Researcher: The only phenylalanine in our target, a DUF4326 domain-containing protein, sits in a loop between two cysteines. The binder is a nanobody of 122 residues, and both chains are numbered sequentially, without an antibody scheme.

The target sequence is: MGRAKERIHMAIIHSIIGSNQEPSTVVVNKYKEPYDVYIGRGSLWGNPYTVQEHGRELCIAMYEQYIRARLHQEPDLYLQLLELKGKRLGCFCKPKPCHGDVLVRLIQEYSN

The starting nanobody is: QVQLQESGGGLVQPGGSLRLSCAASGFPVNRYEMYWVRQAPEKGLEWVSTINYDEGDTYYKDSVKGRFTVSRDNAKNTLYLQMNSLKPEDAAQYYCARLVYIGGGKEIIDYRGQGTQVTVSS

The predicted pose of the binder on its target:
């Protein structure tokens, strides 16, 4: 059905089989690479703040405070965060820094 | 209630131009990833372009890159697709859509309008 690369947001490509290494959690641009989980606006992991309003650095910092507060208040959210481990997290942002970088750090932090 | 209404299609010669519009109601277009998709006869739905909900970054199918431009007017809550240098393979029913999260890390392209027909013939 057409070119898979041009339809990556409509198709889910499962983890590569044939490696004994645990896959790392990464943020990818969903229009340039396959992804497993959408993390942009409208999803559970979306950033309610915008770069347009706050600038990129503050927007990401505000997201970190926001999501940490949610993780503290919502016990089930912690388990859902860990389910992202080893998956390609799809957003619009890369190669620019974004809220997905916060999620990757938190997954590492909570996995220890 | 969410509604999407496409317009601006028509018959054009190869190399011609058209501008499609998508009037949205029930949600602000700048709060969602908005898509243009198309469907030619006897073919599946094909992604054409995206404009994101924040900085308005845009992405295009390789075959339309450089020829098509997606944009939006937030005050009119309207999405546009400027199509230049049209080719016969661009002929299709064009729809606008928004990305919707449906749980479990999954999303769908939610298109609802009747679409607008683009026909390219010599």
């Amino acid at each position: 059905m057409g070119r898979a690369k041009e339809r990556i947001h409509m198709a889910i490509i499962h983890s590569i089989i044939g490696s004994n290494q645990e896959p790392s959690t990464v943020v990818v641009n969903k229009y340039k690479e396959p992804y497993d989980v959408y993390i942009g606006r409208g999803s559970l992991w979306g950033n309610p703040y915008t770069v347009q309003e706050h600038g990129r650095e503050l927007c990401i910092a505000m997201y970190e405070q926001y999501i940490r507060a949610r993780l503290h208040q919502e016990p089930d959210l912690y388990l859902q965060l860990l389910e992202l481990k080893g998956k390609r997290l799809g957003c619009f942002c890369k190669p620019k820094p974004c809220h997905g970088d916060v999620l990757v750090r938190l997954i590492q932090e909570y996995s220890n | 209630q969410v509604q999407l209404q496409e317009s601006g299609g028509g018959l054009v010669q190869p190399g011609g131009s058209l501008r499609l519009s998508c009037a949205a109601s029930g949600f602000p277009v700048n709060r969602y990833e908005m898509y243009w998709v198309r469907q030619a006869p006897e073919k599946g739905l094909e992604w054409v372009s995206t404009i994101n909900y924040d900085e308005g970054d845009t992405y295009y199918k390789d075959s339309v890159k450089g020829r098509f431009t997606v944009s939006r007017d937030n005050a009119k809550n309207t999405l546009y697709l400027q199509m230049n240098s049209l080719k016969p393979e661009d002929a299709a029913q064009y729809y606008c859509a928004r990305l919707v999260y449906i749980g479990g890390g999954k999303e769908i392209i939610d298109y609802r309008g009747q679409g607008t027909q683009v026909t390219v013939s010599s």

Modeller: Every structure and outcome here is computed rather than measured. Each round is compared with the working design, the best so far. At first that is the starting nanobody, which has no reliable placement on the target.

Researcher: Does the variant with R31E in CDR1 and Y59F in CDR2 gain or lose affinity?

Modeller: It gains predicted affinity, and both edits stay. Binder Phe59 lies against target Tyr31 and Phe92, an aromatic patch that plausibly suits a nonpolar ring. Binder Glu31 hydrogen-bonds through its backbone to target Arg41, and the charge reversal may ease repulsion there. Neither edit can be credited alone.

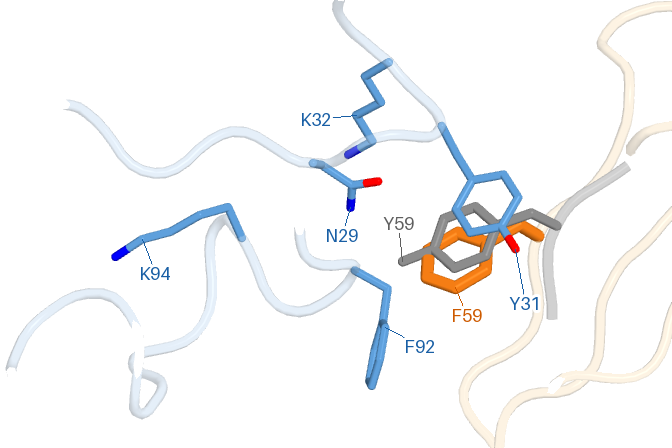
Y59F is shown near target Tyr31 and Phe92, with the old side chain gray, the new one orange and target residues blue. Dashes in these pictures mark polar contacts in a single prediction; the text counts only contacts that most of the models share.

Researcher: Is binding worse or better with E31D plus D54E in CDR2?

Modeller: Worse in the prediction, and the placement becomes uncertain. In the working design, binder Asp54 touches target Thr50 and Val51 and hydrogen-bonds to the backbone of Val51 and Gln52. A longer glutamate may overshoot those partners, though E31D could also contribute.

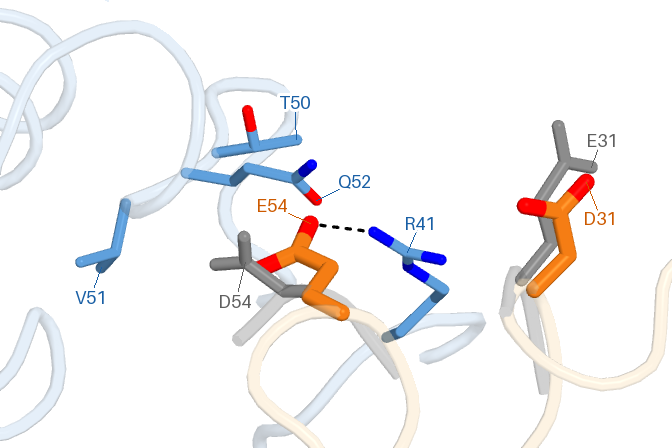
D54E and E31D are shown with target Arg41, Thr50, Val51 and Gln52.

Researcher: Does D54G, with Y101F in CDR3, weaken or strengthen binding?

Modeller: It greatly weakens predicted binding, leaving no dependable pose. Glycine removes the aspartate side chain, while phenylalanine removes the hydroxyl of binder Tyr101, which rests against target Tyr38, Gly42 and Ser43. Either loss could matter.

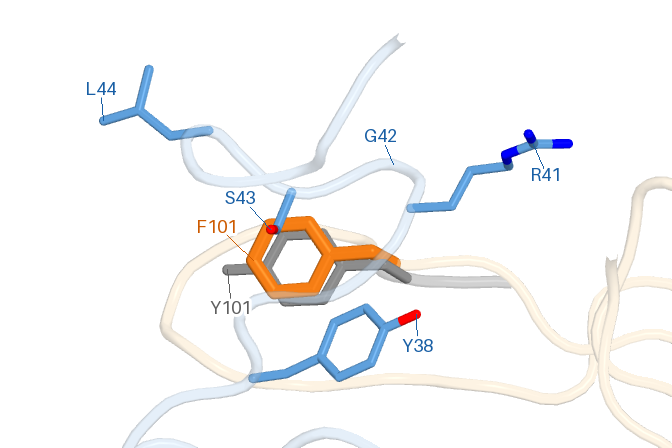
Y101F is shown beside target Tyr38, Gly42 and Ser43.

Researcher: Consider E31K. Does it raise, lower or preserve binding?

Modeller: It lowers modelled binding, and the pose is unresolved. Lysine could offer the same backbone bond as binder Glu31, so that contact alone doesn't explain it. Repulsion from target Arg41 might, which would also fit the starting arginine.

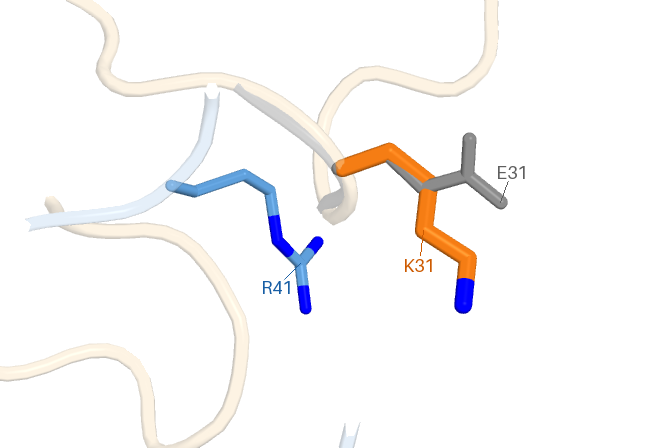
E31K is laid onto the earlier design's pose beside target Arg41.

Researcher: Tell me whether T50Y and D57Y, both in CDR2, gain or lose affinity.

Modeller: The pair loses much predicted affinity and has no settled placement. Binder Thr50 touches and hydrogen-bonds to target Tyr31, and binder Asp57 forms a salt bridge with target Lys96. Tyrosines may crowd the first contact and cannot supply the charge for the second.

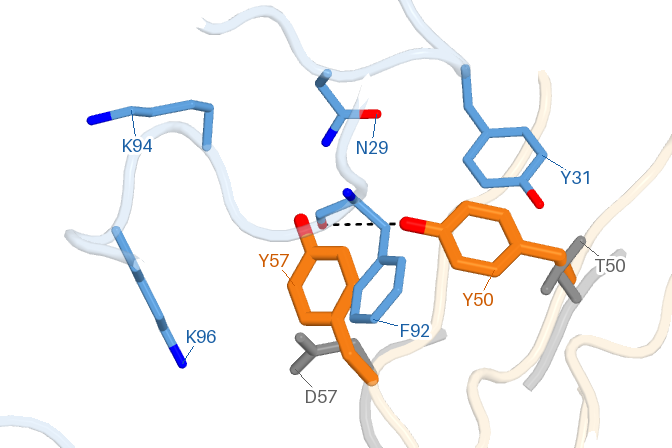
T50Y and D57Y are shown with target Tyr31, Phe92 and Lys96.

Researcher: Is binding worse or better with E33R in CDR1 and N52T in CDR2?

Modeller: Far worse, as computed, with no trustworthy pose. Binder Glu33 pairs with the charge of target Lys30 and hydrogen-bonds to target Tyr31, so arginine probably turns attraction into repulsion. Binder Asn52 touches target Phe92, however, and its replacement may share the blame.

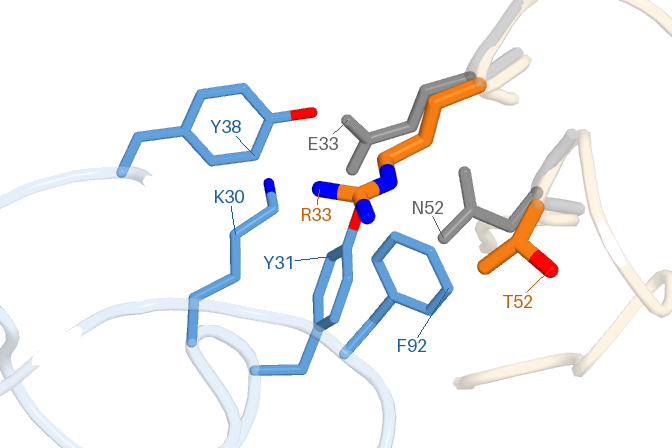
E33R and N52T are laid onto the earlier design's pose near target Lys30, Tyr31 and Phe92.

Researcher: Do Y101F and E107Y, both in CDR3, weaken or strengthen binding?

Modeller: They are expected to weaken it sharply, and the placement is again uncertain. Binder Glu107 forms a salt bridge with target Lys30 and leans on target Tyr38. Trading that acid for a bulky ring could be costly, as could losing the hydroxyl at binder position 101.

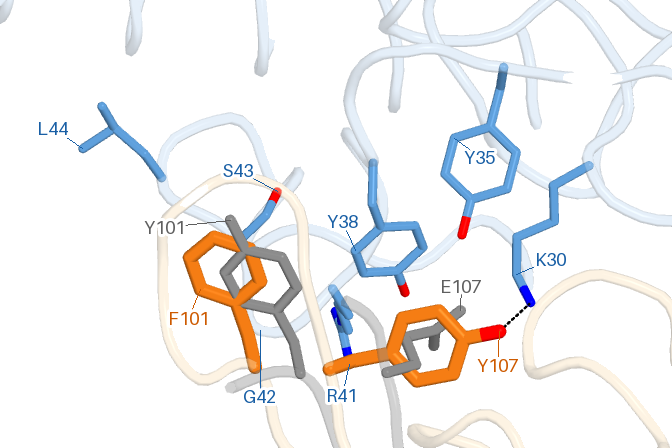
Y101F and E107Y are shown with target Lys30, Tyr35, Tyr38 and Gly42.

Researcher: Consider I109R in CDR3. Does it raise, lower or preserve binding?

Modeller: It raises predicted binding and joins the working design. Neither isoleucine nor arginine keeps steady contact with the target, so the effect seems indirect. Binder Tyr35 gains a hydrogen bond to target Lys30. Target Tyr38 gains packing from binder Leu99 and a backbone-to-backbone hydrogen bond with binder Gly105, while binder Glu31 loses its bond to target Arg41. The contacts don't show how the edit causes this shift.

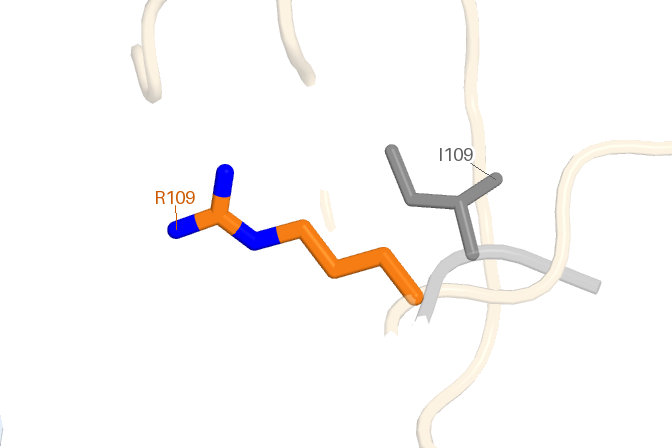
I109R is shown with no target residue close enough to draw.

Researcher: Does the variant with F59L and Y101Q gain or lose affinity?

Modeller: It loses a great deal of predicted affinity. Binder Leu59 still meets target Tyr31 and Phe92, but binder Gln101 keeps only target Ser43, giving up Tyr38 and Gly42. The binder's Gly105 bond and some packing by its Tyr35 and Tyr53 also go. That thinner interface seems to outweigh new contacts, including a salt bridge from binder Glu55 to target Lys96.

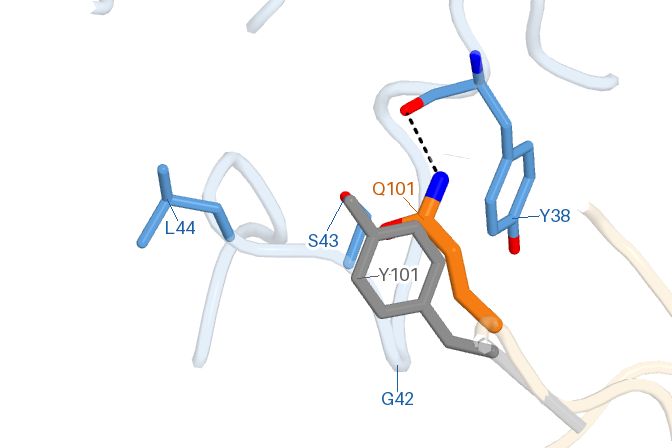
Y101Q is shown near target Tyr38, Gly42 and Ser43.

Researcher: Is binding worse or better with D54G alone?

Modeller: Far worse in the prediction, with no reliable pose. This isolates binder Asp54. Its short side chain probably anchors CDR2 to the backbone of target Val51 and Gln52, in a helix, and glycine may also loosen the binder's loop.

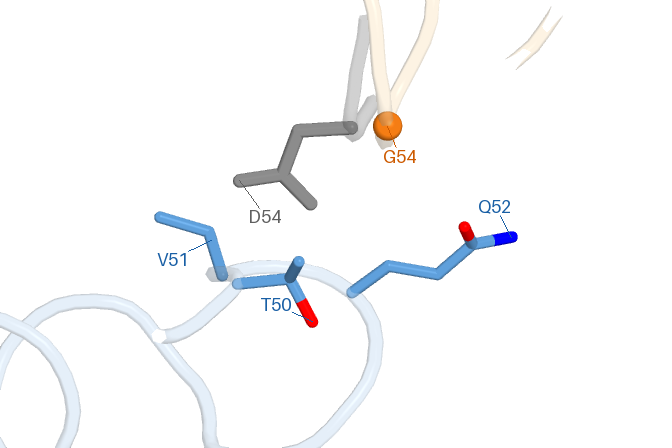
D54G is laid onto the earlier design's pose by target Thr50, Val51 and Gln52.

Researcher: Do Y53W and F59Y, both in CDR2, weaken or strengthen binding?

Modeller: They weaken modelled binding considerably. Binder Tyr53 contacts target Arg41 and Phe92 and hydrogen-bonds to the Arg41 backbone. Tryptophan loses that bond and trades target Phe92 for Thr50. Binder Tyr59 gains hydrogen bonds to target Asn29 and the Phe92 backbone but leaves target Tyr31. The added polar contacts apparently don't compensate.

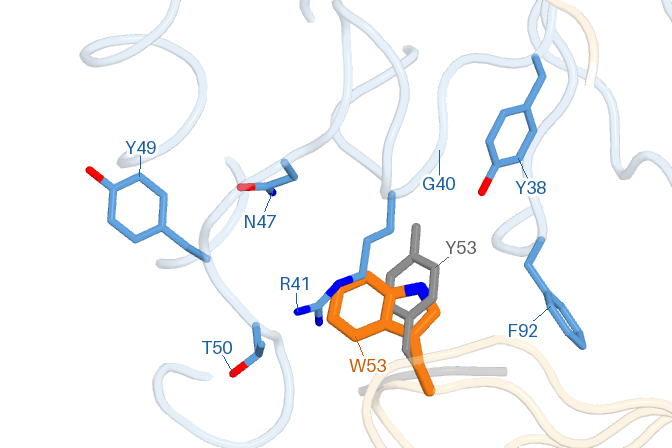
Y53W is shown among target Arg41, Thr50 and Phe92.

Researcher: Consider Y35I in CDR1 with Y101L. Do they raise, lower or preserve binding?

Modeller: They lower predicted binding steeply. Binder Leu101 keeps the tyrosine's packing partners. Binder Tyr35, though, bonds to target Lys30 and lies against target Tyr31, and isoleucine holds neither contact. That makes Y35I the likelier cause, although it isn't isolated, and binder Leu99 and Glu107 lose packing too.

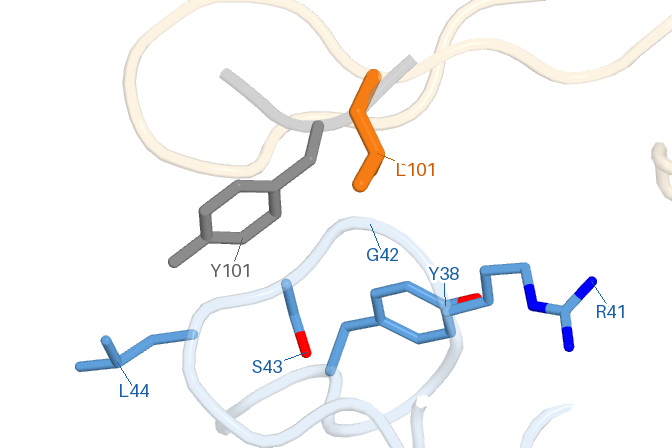
Y101L is shown beside target Tyr38, Gly42 and Ser43.

Researcher: Tell me whether Y53W by itself gains or loses affinity.

Modeller: It loses predicted affinity heavily, even with binder Phe59 retained. Tryptophan again touches target Arg41 and Thr50, without the backbone bond or the Phe92 contact. Tyrosine seems to place its ring and hydroxyl in a way the larger indole cannot copy.

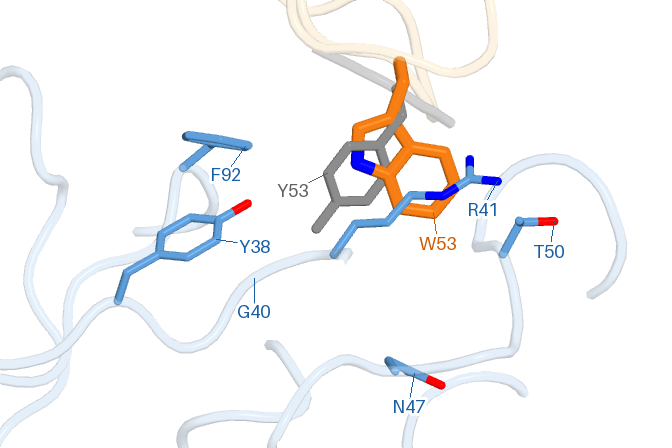
Y53W is shown with target Tyr38, Arg41, Thr50 and Phe92.

Researcher: Is binding worse or better with N52E and Y101S?

Modeller: Far better, as computed, and both edits are carried forward. Binder Glu52 touches target Phe92, as asparagine does. Binder Ser101 leaves target Ser43 but keeps Tyr38 and Gly42, adding a hydrogen bond to the Gly42 backbone. Binder Glu33 now reaches target Tyr38 and Phe92, and binder Glu31 regains target Arg41, although the binder's Thr50 hydrogen bond and Glu107 salt bridge go. Serine may allow a closer fit, and glutamate may suit this basic surface, but their shares can't be separated.

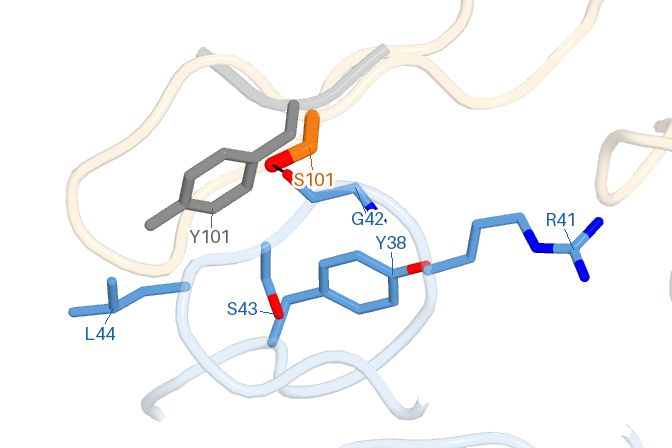
Y101S is shown near target Tyr38, Gly42 and Ser43.

Researcher: Do E52P and F59L weaken or strengthen binding?

Modeller: They greatly weaken expected binding, and no clear pose remains. Binder Glu52 and Phe59 both contact target Phe92, so both edits alter one patch. Proline may distort CDR2, while leucine gives up a flat aromatic face.

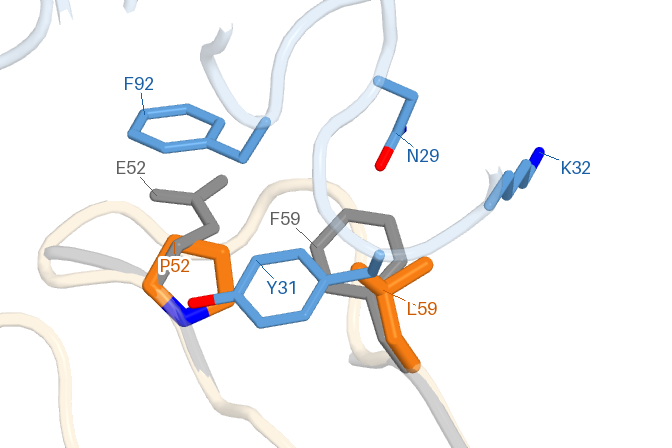
E52P and F59L are laid onto the earlier design's pose near target Tyr31 and Phe92.

Researcher: Consider T50D. Does it raise, lower or preserve binding?

Modeller: It lowers predicted binding substantially. Binder Asp50 keeps threonine's contact with target Tyr31 and adds a hydrogen bond to it, and the binder's Glu107 salt bridge returns. However, binder Tyr35 stops packing against target Tyr31, binder Ser101 shifts from target Tyr38 to Ser43, and binder Glu31 loses its bond. Partly burying a charge beside a ring may cost more than the new bond repays.

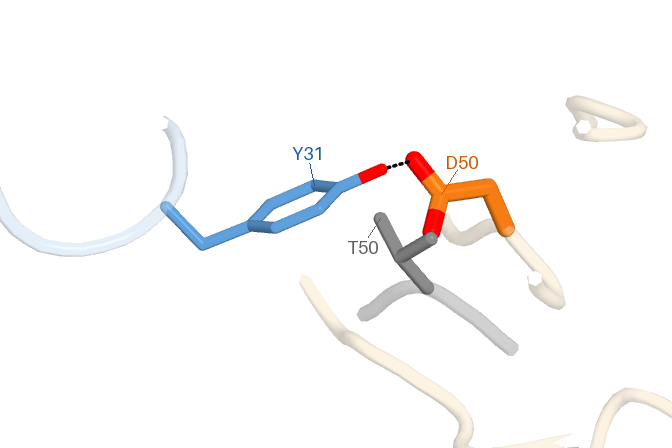
T50D is shown beside target Tyr31.

Researcher: Does the E52Y variant gain or lose affinity?

Modeller: It loses much of its predicted affinity and cannot be placed reliably. Asparagine and glutamate both fit against target Phe92, so tyrosine may simply be too bulky there. The lost charge could matter as well.

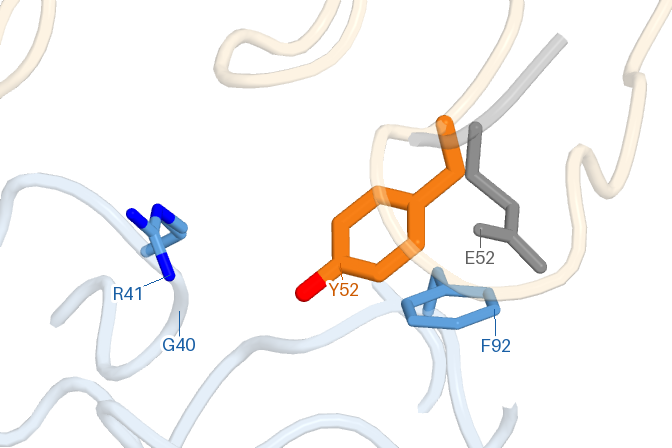
E52Y is shown with target Gly40, Arg41 and Phe92.

Researcher: Which design comes out best overall?

Modeller: The one carrying R31E, N52E, Y59F, Y101S and I109R. It is predicted to bind far better than the start, with a confidently modelled interface.

Its sequence is: QVQLQESGGGLVQPGGSLRLSCAASGFPVNEYEMYWVRQAPEKGLEWVSTIEYDEGDTFYKDSVKGRFTVSRDNAKNTLYLQMNSLKPEDAAQYYCARLVSIGGGKEIRDYRGQGTQVTVSS

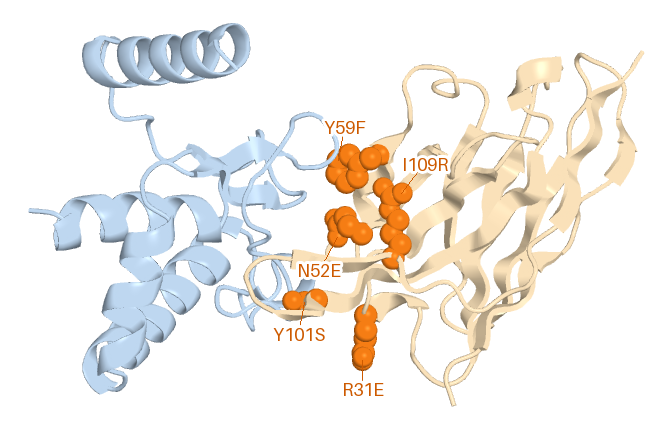
The whole final complex is shown with the target pale blue, the binder pale orange and side chains that differ from the start as orange spheres.

Researcher: What does this target want from a binder?

Modeller: The predictions favor acids facing its basic residues: binder Glu33 at target Lys30, binder Glu55 at target Arg56 and Lys96, and binder Asp57 at that same Lys96. Binder Asp54 supplies a short acid against the helix backbone. They also favor rings around target Tyr31 and Phe92, from binder Tyr35, Trp47, Tyr53 and Phe59, with both tyrosines adding hydrogen bonds.

In CDR3, binder Leu99, Ser101, Gly105 and Glu107 gather around target Tyr38. The small, polar Ser101 is favored together with binder Glu52, and binder Arg109 seems to help indirectly.

Among single edits to the binder, the predictions argue against lysine at 31, aspartate at 50, tyrosine at 52, tryptophan at 53 and glycine at 54. Paired edits suggest, less firmly, keeping the acids at 33, 57 and 107 and the rings at 35 and 59. They also caution against adding a hydrogen bond or salt bridge at the expense of aromatic packing.